The site on this DUF2171 domain-containing protein from Hyphomicrobiales posed a mixed chemical problem. A binder had to cover a small, largely nonpolar helical patch while also satisfying neighboring loops rich in histidines, charges and exposed backbone.

Target sequence: MASASQIREHMDVISSDKKTVGKVDHMEGTDKIKLTKQSSPDGQHHHFIPMSWVDHVDQHVHLNKSGADVTLHWQHGRQ

Starting nanobody: QWQLVESGGGLVQAGGSLRLSCTASGFISNLLVIGWYRQTAGNEREWVAFITARGRIYYADSVEGRFTISRDNAKNTVYLQMNSLKPEDTAVYYCAAITASSDGYGSEEYWGQGTPVTVSS

Folding the sequences together gives this model.
Amino acid sequence: MASASQIREHMDVISSDKKTVGKVDHMEGTDKIKLTKQSSPDGQHHHFIPMSWVDHVDQHVHLNKSGADVTLHWQHGRQ
Amino acid sequence: QWQLVESGGGLVQAGGSLRLSCTASGFISNLLVIGWYRQTAGNEREWVAFITARGRIYYADSVEGRFTISRDNAKNTVYLQMNSLKPEDTAVYYCAAITASSDGYGSEEYWGQGTPVTVSS
Repeated sequence: MASASQIREHMDVISSDKKTVGKVDHMEGTDKIKLTKQSSPDGQHHHFIPMSWVDHVDQHVHLNKSGADVTLHWQHGRQ
Repeated sequence: QWQLVESGGGLVQAGGSLRLSCTASGFISNLLVIGWYRQTAGNEREWVAFITARGRIYYADSVEGRFTISRDNAKNTVYLQMNSLKPEDTAVYYCAAITASSDGYGSEEYWGQGTPVTVSS
């Protein structure tokens, strides 16, 4: 099981269908990964993905969701 | 207030083609994603294809290679070119946009009223 302590700044986030969907900015608490603004569809907002979407972590964060599912359902930033 | 209006649906034989259009009646501020969903009888809507604000394109596996989404910003229009149509593509096709809320928190979804497509065998 992946844990929040494995998630580090600048790691690539890779969808289940092997698309790069963003880069980690930092952990928001222990349950959400904040992605860089450059990861967002408009380049202007931070998006958040829950730890429940993480399948495993190596040099990259690997998700159990496809790139399309991530893009359509990730949380819009609050800051 | 702007609206999304679909057109181009109809009846077509299997193997045929249709081009759907989705026109916004005004400027879409804070656009994140725009694209197409479809709904068959007795099922939930499913996404078909969409374009992000910066131009990244996604297709559902069932249509990849057969459908092409494109956008004409000058006309505020998104197109879905549907080739090699199959009876399984029969559905009501909806245009949808997701925008960032103006206060920077959350998102809004906007939907067209749908355009029916029937593919006969």

Numbering ran sequentially along each chain, without an antibody scheme. Initially, the binder's W47, F50 and Y58 lay against the target helix around A68. Binder L32 and T52 through R54 met the target loop around P41 and D42, while CDR3 residues A100 and Y105 reached target H45 and R78, respectively. All structures and binding changes came from computational modelling, and none was measured. Each candidate was built on the best design so far, called the template.

## Candidate 1: F50W

Given F50W, the binder was predicted to bind the target less well. F50, in CDR2, had rested on A68, T71 and L72 of the target helix. With tryptophan there, no reliable placement of the binder emerged, so new contacts could not be read. The larger indole may not have fitted against the helix.

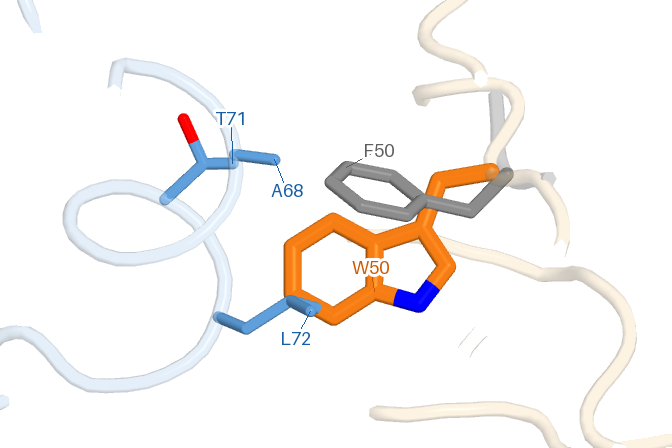
F50W laid onto the earlier design's pose beside target A68, T71 and L72, with the old side chain gray, the new one orange and target residues blue. In every panel, a dashed line is a polar contact in that particular model; the text goes by what most predictions agree on, which may be fewer bonds.

## Candidate 2: V33W

The computed verdict on V33W was that binding worsened. This CDR1 valine had only grazed target T71 and L72, and the mutant's position on the target was uncertain. A light contact evidently did not guarantee room for a much bigger side chain.

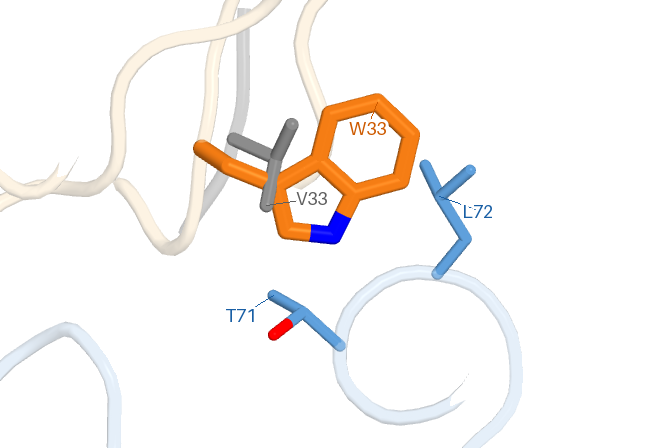
V33W near target T71 and L72.

## Candidate 3: F50L+R54S

When F50L+R54S was introduced, the modelled complex was weaker. Both CDR2 residues had been well engaged: F50 on the helix, and R54 hydrogen bonding to target Q38 and the backbone of Q38 and S40 while lying along P41, D42 and G43. The variant had no dependable pose. Shortening either side chain could have been responsible.

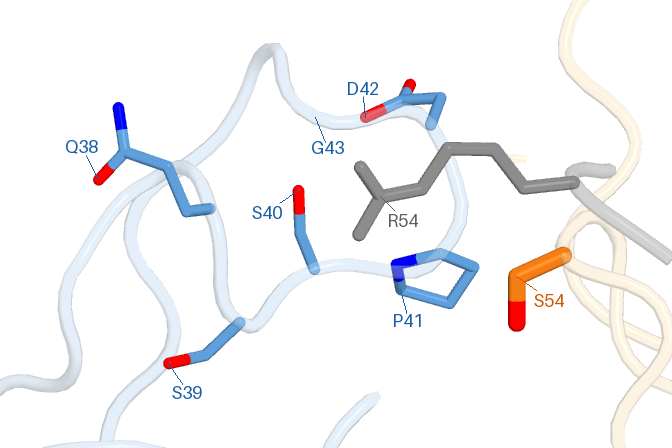
R54S beside the target stretch from Q38 to G43.

## Candidate 4: L31Y

L31Y made no appreciable difference to predicted complex formation. L31, in CDR1, had brushed target D42, and the tyrosine found no consistent partner. Binder R54 lost its hydrogen bond to target Q38 at no evident cost. Position 31 appeared peripheral, and the mutation was not kept.

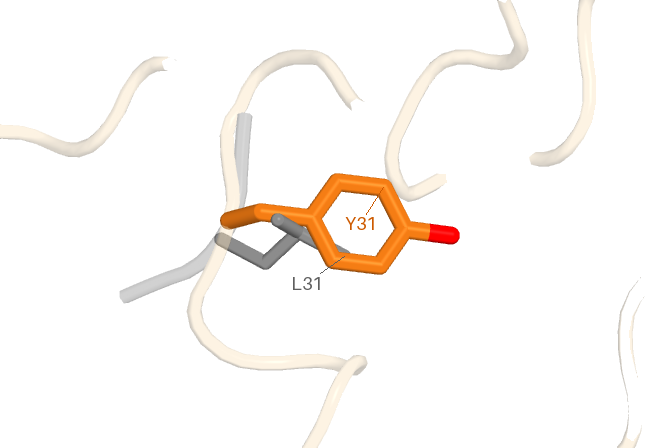
L31Y, with no target residue close enough to draw.

## Candidate 5: R54W

For the R54W variant, binding was expected to be weaker than the template's. Arginine's hydrogen bonds along the target loop gave way to a complex that could not be placed with confidence. Its flexible chain and guanidinium probably reached backbone carbonyls in a way that neither a rigid indole nor the earlier serine could.

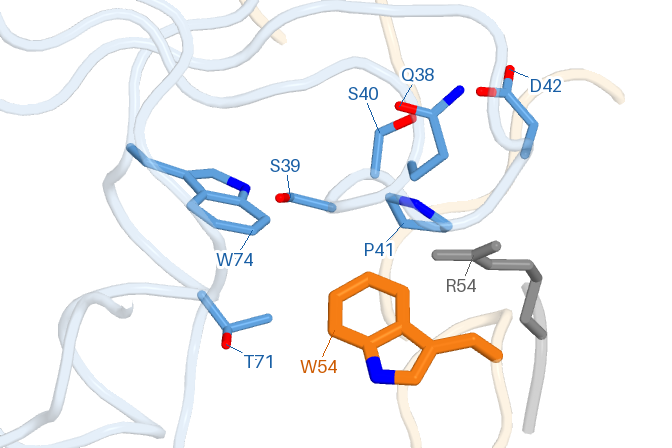
R54W with target Q38 through D42, T71 and W74.

## Candidate 6: A100Y

Given A100Y, the binder was predicted to bind far better. In CDR3, alanine had touched only target H45. Tyrosine lay against D42, H45, H47 and H76 and hydrogen bonded to H47. An aromatic ring with a polar tip plausibly suited this histidine cluster, since imidazoles offer both flat faces and hydrogen-bonding nitrogens.

Elsewhere, binder A53 gained contact with target P41, and binder S107 with H76. Binder L32 left D42, and Y58 lost its hydrogen bond to target T71. This candidate became the template.

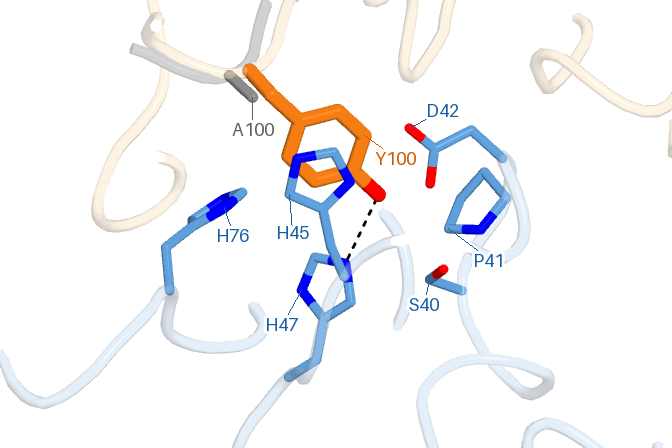
A100Y among target D42, H45, H47 and H76.

## Candidate 7: Y100Q

The verdict on Y100Q was worse predicted binding. Glutamine hydrogen bonded to target H47 and H76 and still leaned on H45, but lacked the ring's packing against D42, H47 and H76. The binder's earlier L32 and Y58 contacts returned without making up the difference. Hydrogen bonds alone seemed unable to replace the aromatic surface.

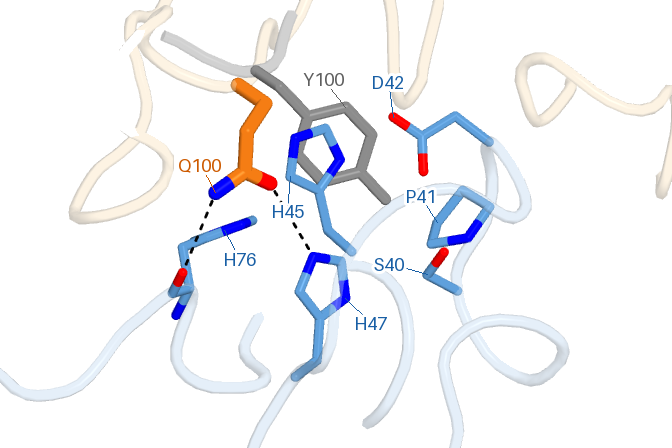
Y100Q beside target D42, H45, H47 and H76.

## Candidate 8: L32Y+F50I

With L32Y+F50I introduced, the computed complex was weaker. In CDR1, Y32 kept leucine's contact with target P41, added H47 and H76, and hydrogen bonded to W74 and the backbone of T71. Meanwhile, I50 held only target L72, giving up A68 and T71. Poorer coverage of the helix may have outweighed the new contacts, although neither mutation was tested alone.

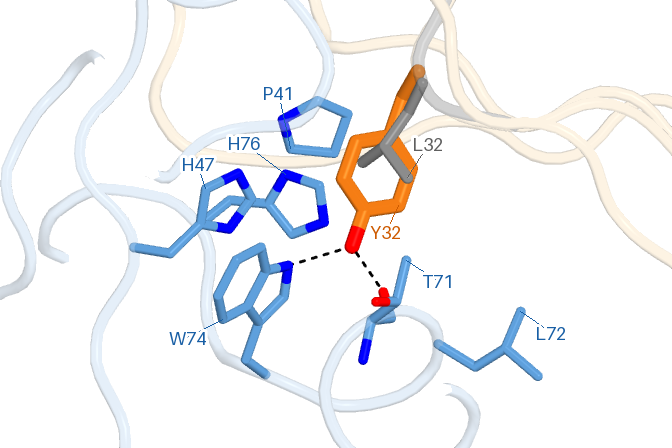
L32Y with target P41, H47, T71, W74 and H76.

## Candidate 9: Y58R+Y100A

The predicted consequence of Y58R+Y100A was a large loss in binding. Y58, in CDR2, had covered target K19, G67 and A68, and Y100 had occupied the histidine cluster. No trustworthy pose remained. Returning to alanine undid the earlier gain, and placing arginine near the positively charged K19 may have added a penalty.

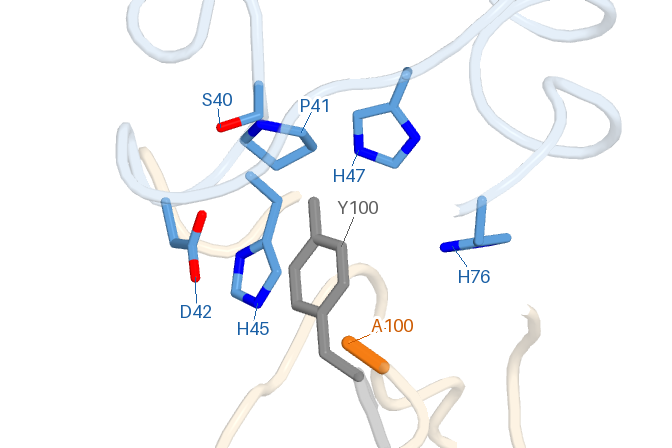
Y100A laid onto the earlier design's pose, near target D42, H45, H47 and H76.

## Candidate 10: Y58T+S107N

For Y58T+S107N, expected binding was far weaker than the template's. The mutations removed the ring beside target K19, G67 and A68 and enlarged the CDR3 serine touching H76. The binder could not be located reliably, even with Y100 present. Threonine may have been too short to cover the start of the helix, but its effect was inseparable from asparagine's.

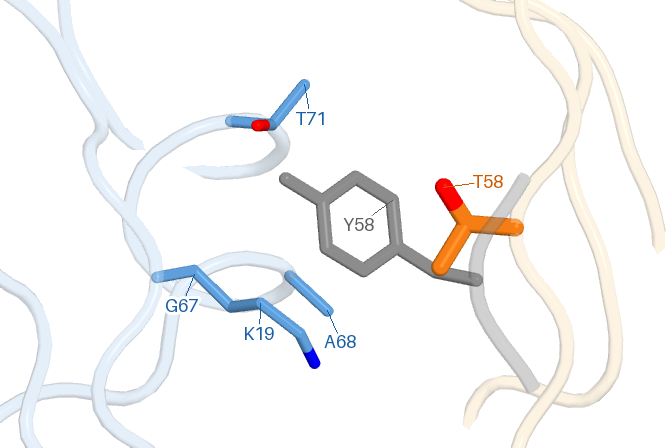
Y58T beside target K19, G67, A68 and T71.

## Candidate 11: Y100Q+S107V

Given Y100Q+S107V, the binder was predicted to bind far less well. Q100 touched only target H45, without the hydrogen bonds it had made in candidate 7, while V107 retained serine's contact with H76. The loss exceeded that for Y100Q alone, suggesting that a branched, nonpolar residue at 107 did further harm in this background.

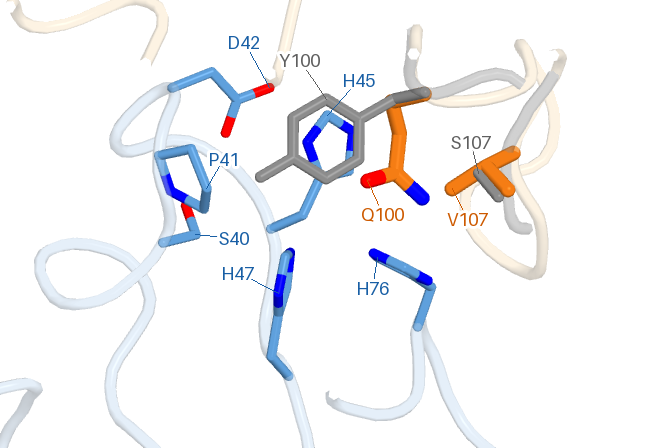
Y100Q+S107V with target D42, H45, H47 and H76.

## Candidate 12: S107H

The modelled verdict on S107H was that binding worsened. Serine had sat against target H76, whereas histidine hardly reached it, and no other contact changed. The bulkier, stiffer imidazole perhaps could not settle beside the target's own ring.

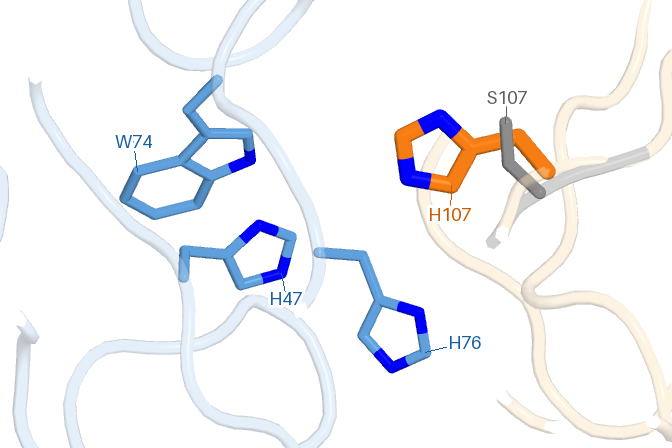
S107H near target H47, W74 and H76.

## Candidate 13: Y100S

When Y100S was introduced, the predicted complex was much weaker. Serine touched and hydrogen bonded to target H45 but fell short of D42, H47 and H76. Binder A53 and R54 also lost their packing against target P41. A hydroxyl without the ring's reach and surface appeared to be of little use here.

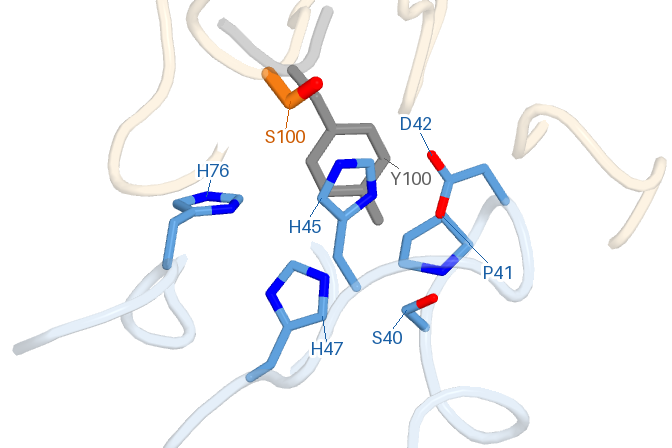
Y100S among target D42, H45, H47 and H76.

## Candidate 14: G104L

G104L brought a loss in predicted complex formation. This CDR3 glycine had skimmed target H45, and leucine merely skimmed H76 instead. The backbone of binder G106 gained a hydrogen bond to H76, but S107 lost its contact there and A53 left target P41. The added side chain may have shifted CDR3 without burying useful surface.

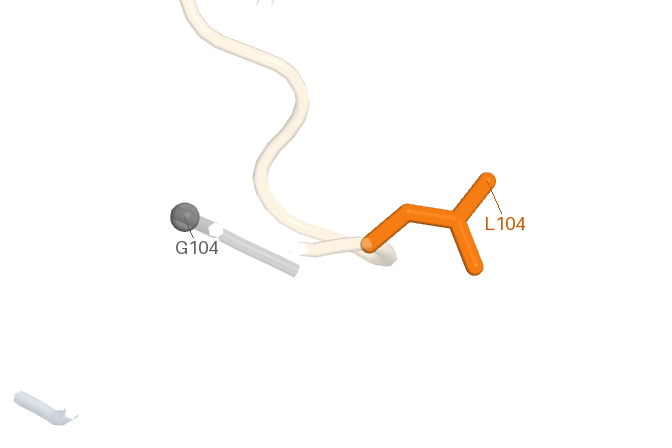
G104L with the old binder laid onto the new pose and no target residue near enough to draw.

## Candidate 15: Y58F+S107Q

For Y58F+S107Q, binding was expected to be stronger than the template's. F58 kept the contacts with target K19, G67 and A68, shedding a hydroxyl that no longer bonded to T71 in the template. Q107 replaced serine's simple contact with a hydrogen bond to target H76. Binder A53 and R54 lost packing against P41. Either mutation might have helped, and both were carried forward with Y100 as the new template.

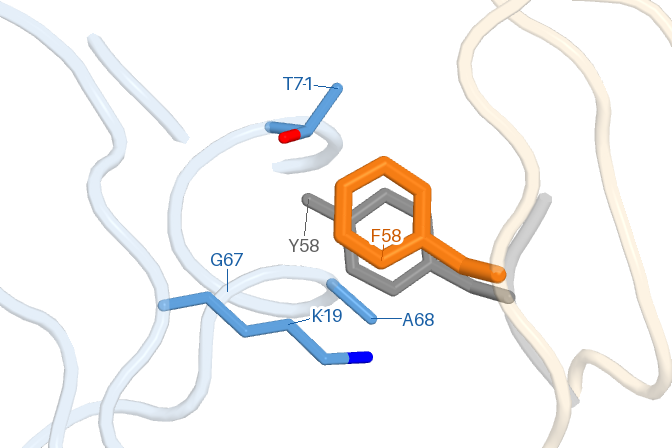
Y58F beside target K19, G67, A68 and T71.

## Candidate 16: F58Y

Given F58Y, the binder was predicted to bind less well. This reversion isolated position 58 and favored phenylalanine when Q107 was present. Both rings touched target K19, G67 and A68, so local contacts did not explain the difference. Farther away, binder A53 and R54 regained packing on target P41 while T52 lost it, and R54 lost its contact with D42 and its hydrogen bond to the S40 backbone.

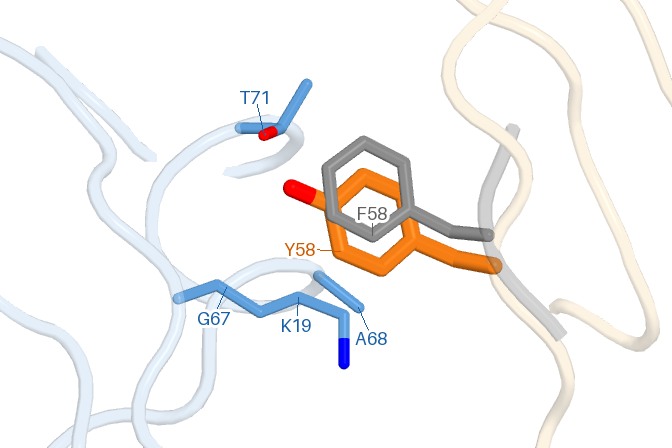
F58Y with target K19, G67, A68 and T71.

## Candidate 17: Y100A+G104A

The computed verdict on Y100A+G104A was far worse binding. Of tyrosine's target partners, A100 retained only H76. A104, where glycine had made only glancing contacts, lay against target R78 and formed a backbone-to-backbone hydrogen bond with it. Binder R54 lost a hydrogen bond to the P41 backbone. The other results at position 100 made removal of the ring the likely main cause.

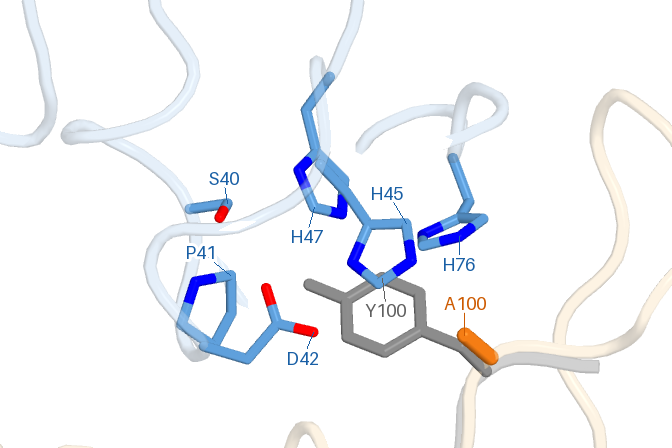
Y100A near target D42, H45, H47 and H76.

## The resulting design

The best design was candidate 15, which carried Y58F+A100Y+S107Q relative to the starting nanobody. It was predicted to bind far better than the start, with moderate confidence in the modelled interface.

Final sequence: QWQLVESGGGLVQAGGSLRLSCTASGFISNLLVIGWYRQTAGNEREWVAFITARGRIFYADSVEGRFTISRDNAKNTVYLQMNSLKPEDTAVYYCAAITYSSDGYGQEEYWGQGTPVTVSS

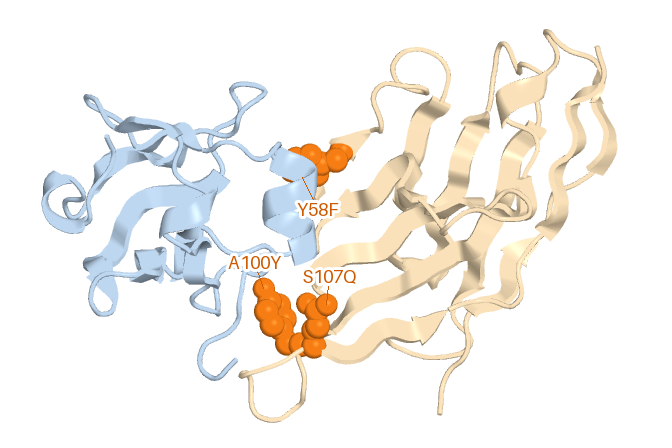
The whole final complex, with the target pale blue, the binder pale orange and the side chains that differ from the start as orange spheres.

## What the predictions favored

Above all, the predictions favored tyrosine at binder position 100, with its ring among target H45, H47 and H76 and a hydrogen bond to H47. At the helix, they favored phenylalanine at binder positions 50 and 58, alongside the unvaried W47. Along the target backbone from Q38 to P41, they favored the long, flexible hydrogen-bond donor R54. Glutamine at binder position 107 offered a hydrogen bond to target H76, though its separate benefit was not established.

The changes to avoid were smaller, nonaromatic residues at 100, tryptophan at 33, 50 or 54, leucine at 104 and histidine at 107. Removing the ring at 50 or 58 also fared badly, although only in paired mutations. Overall, predicted binding was best with aromatic rings sized to the helix and the histidine cluster, and with flexible polar side chains facing the target's loops.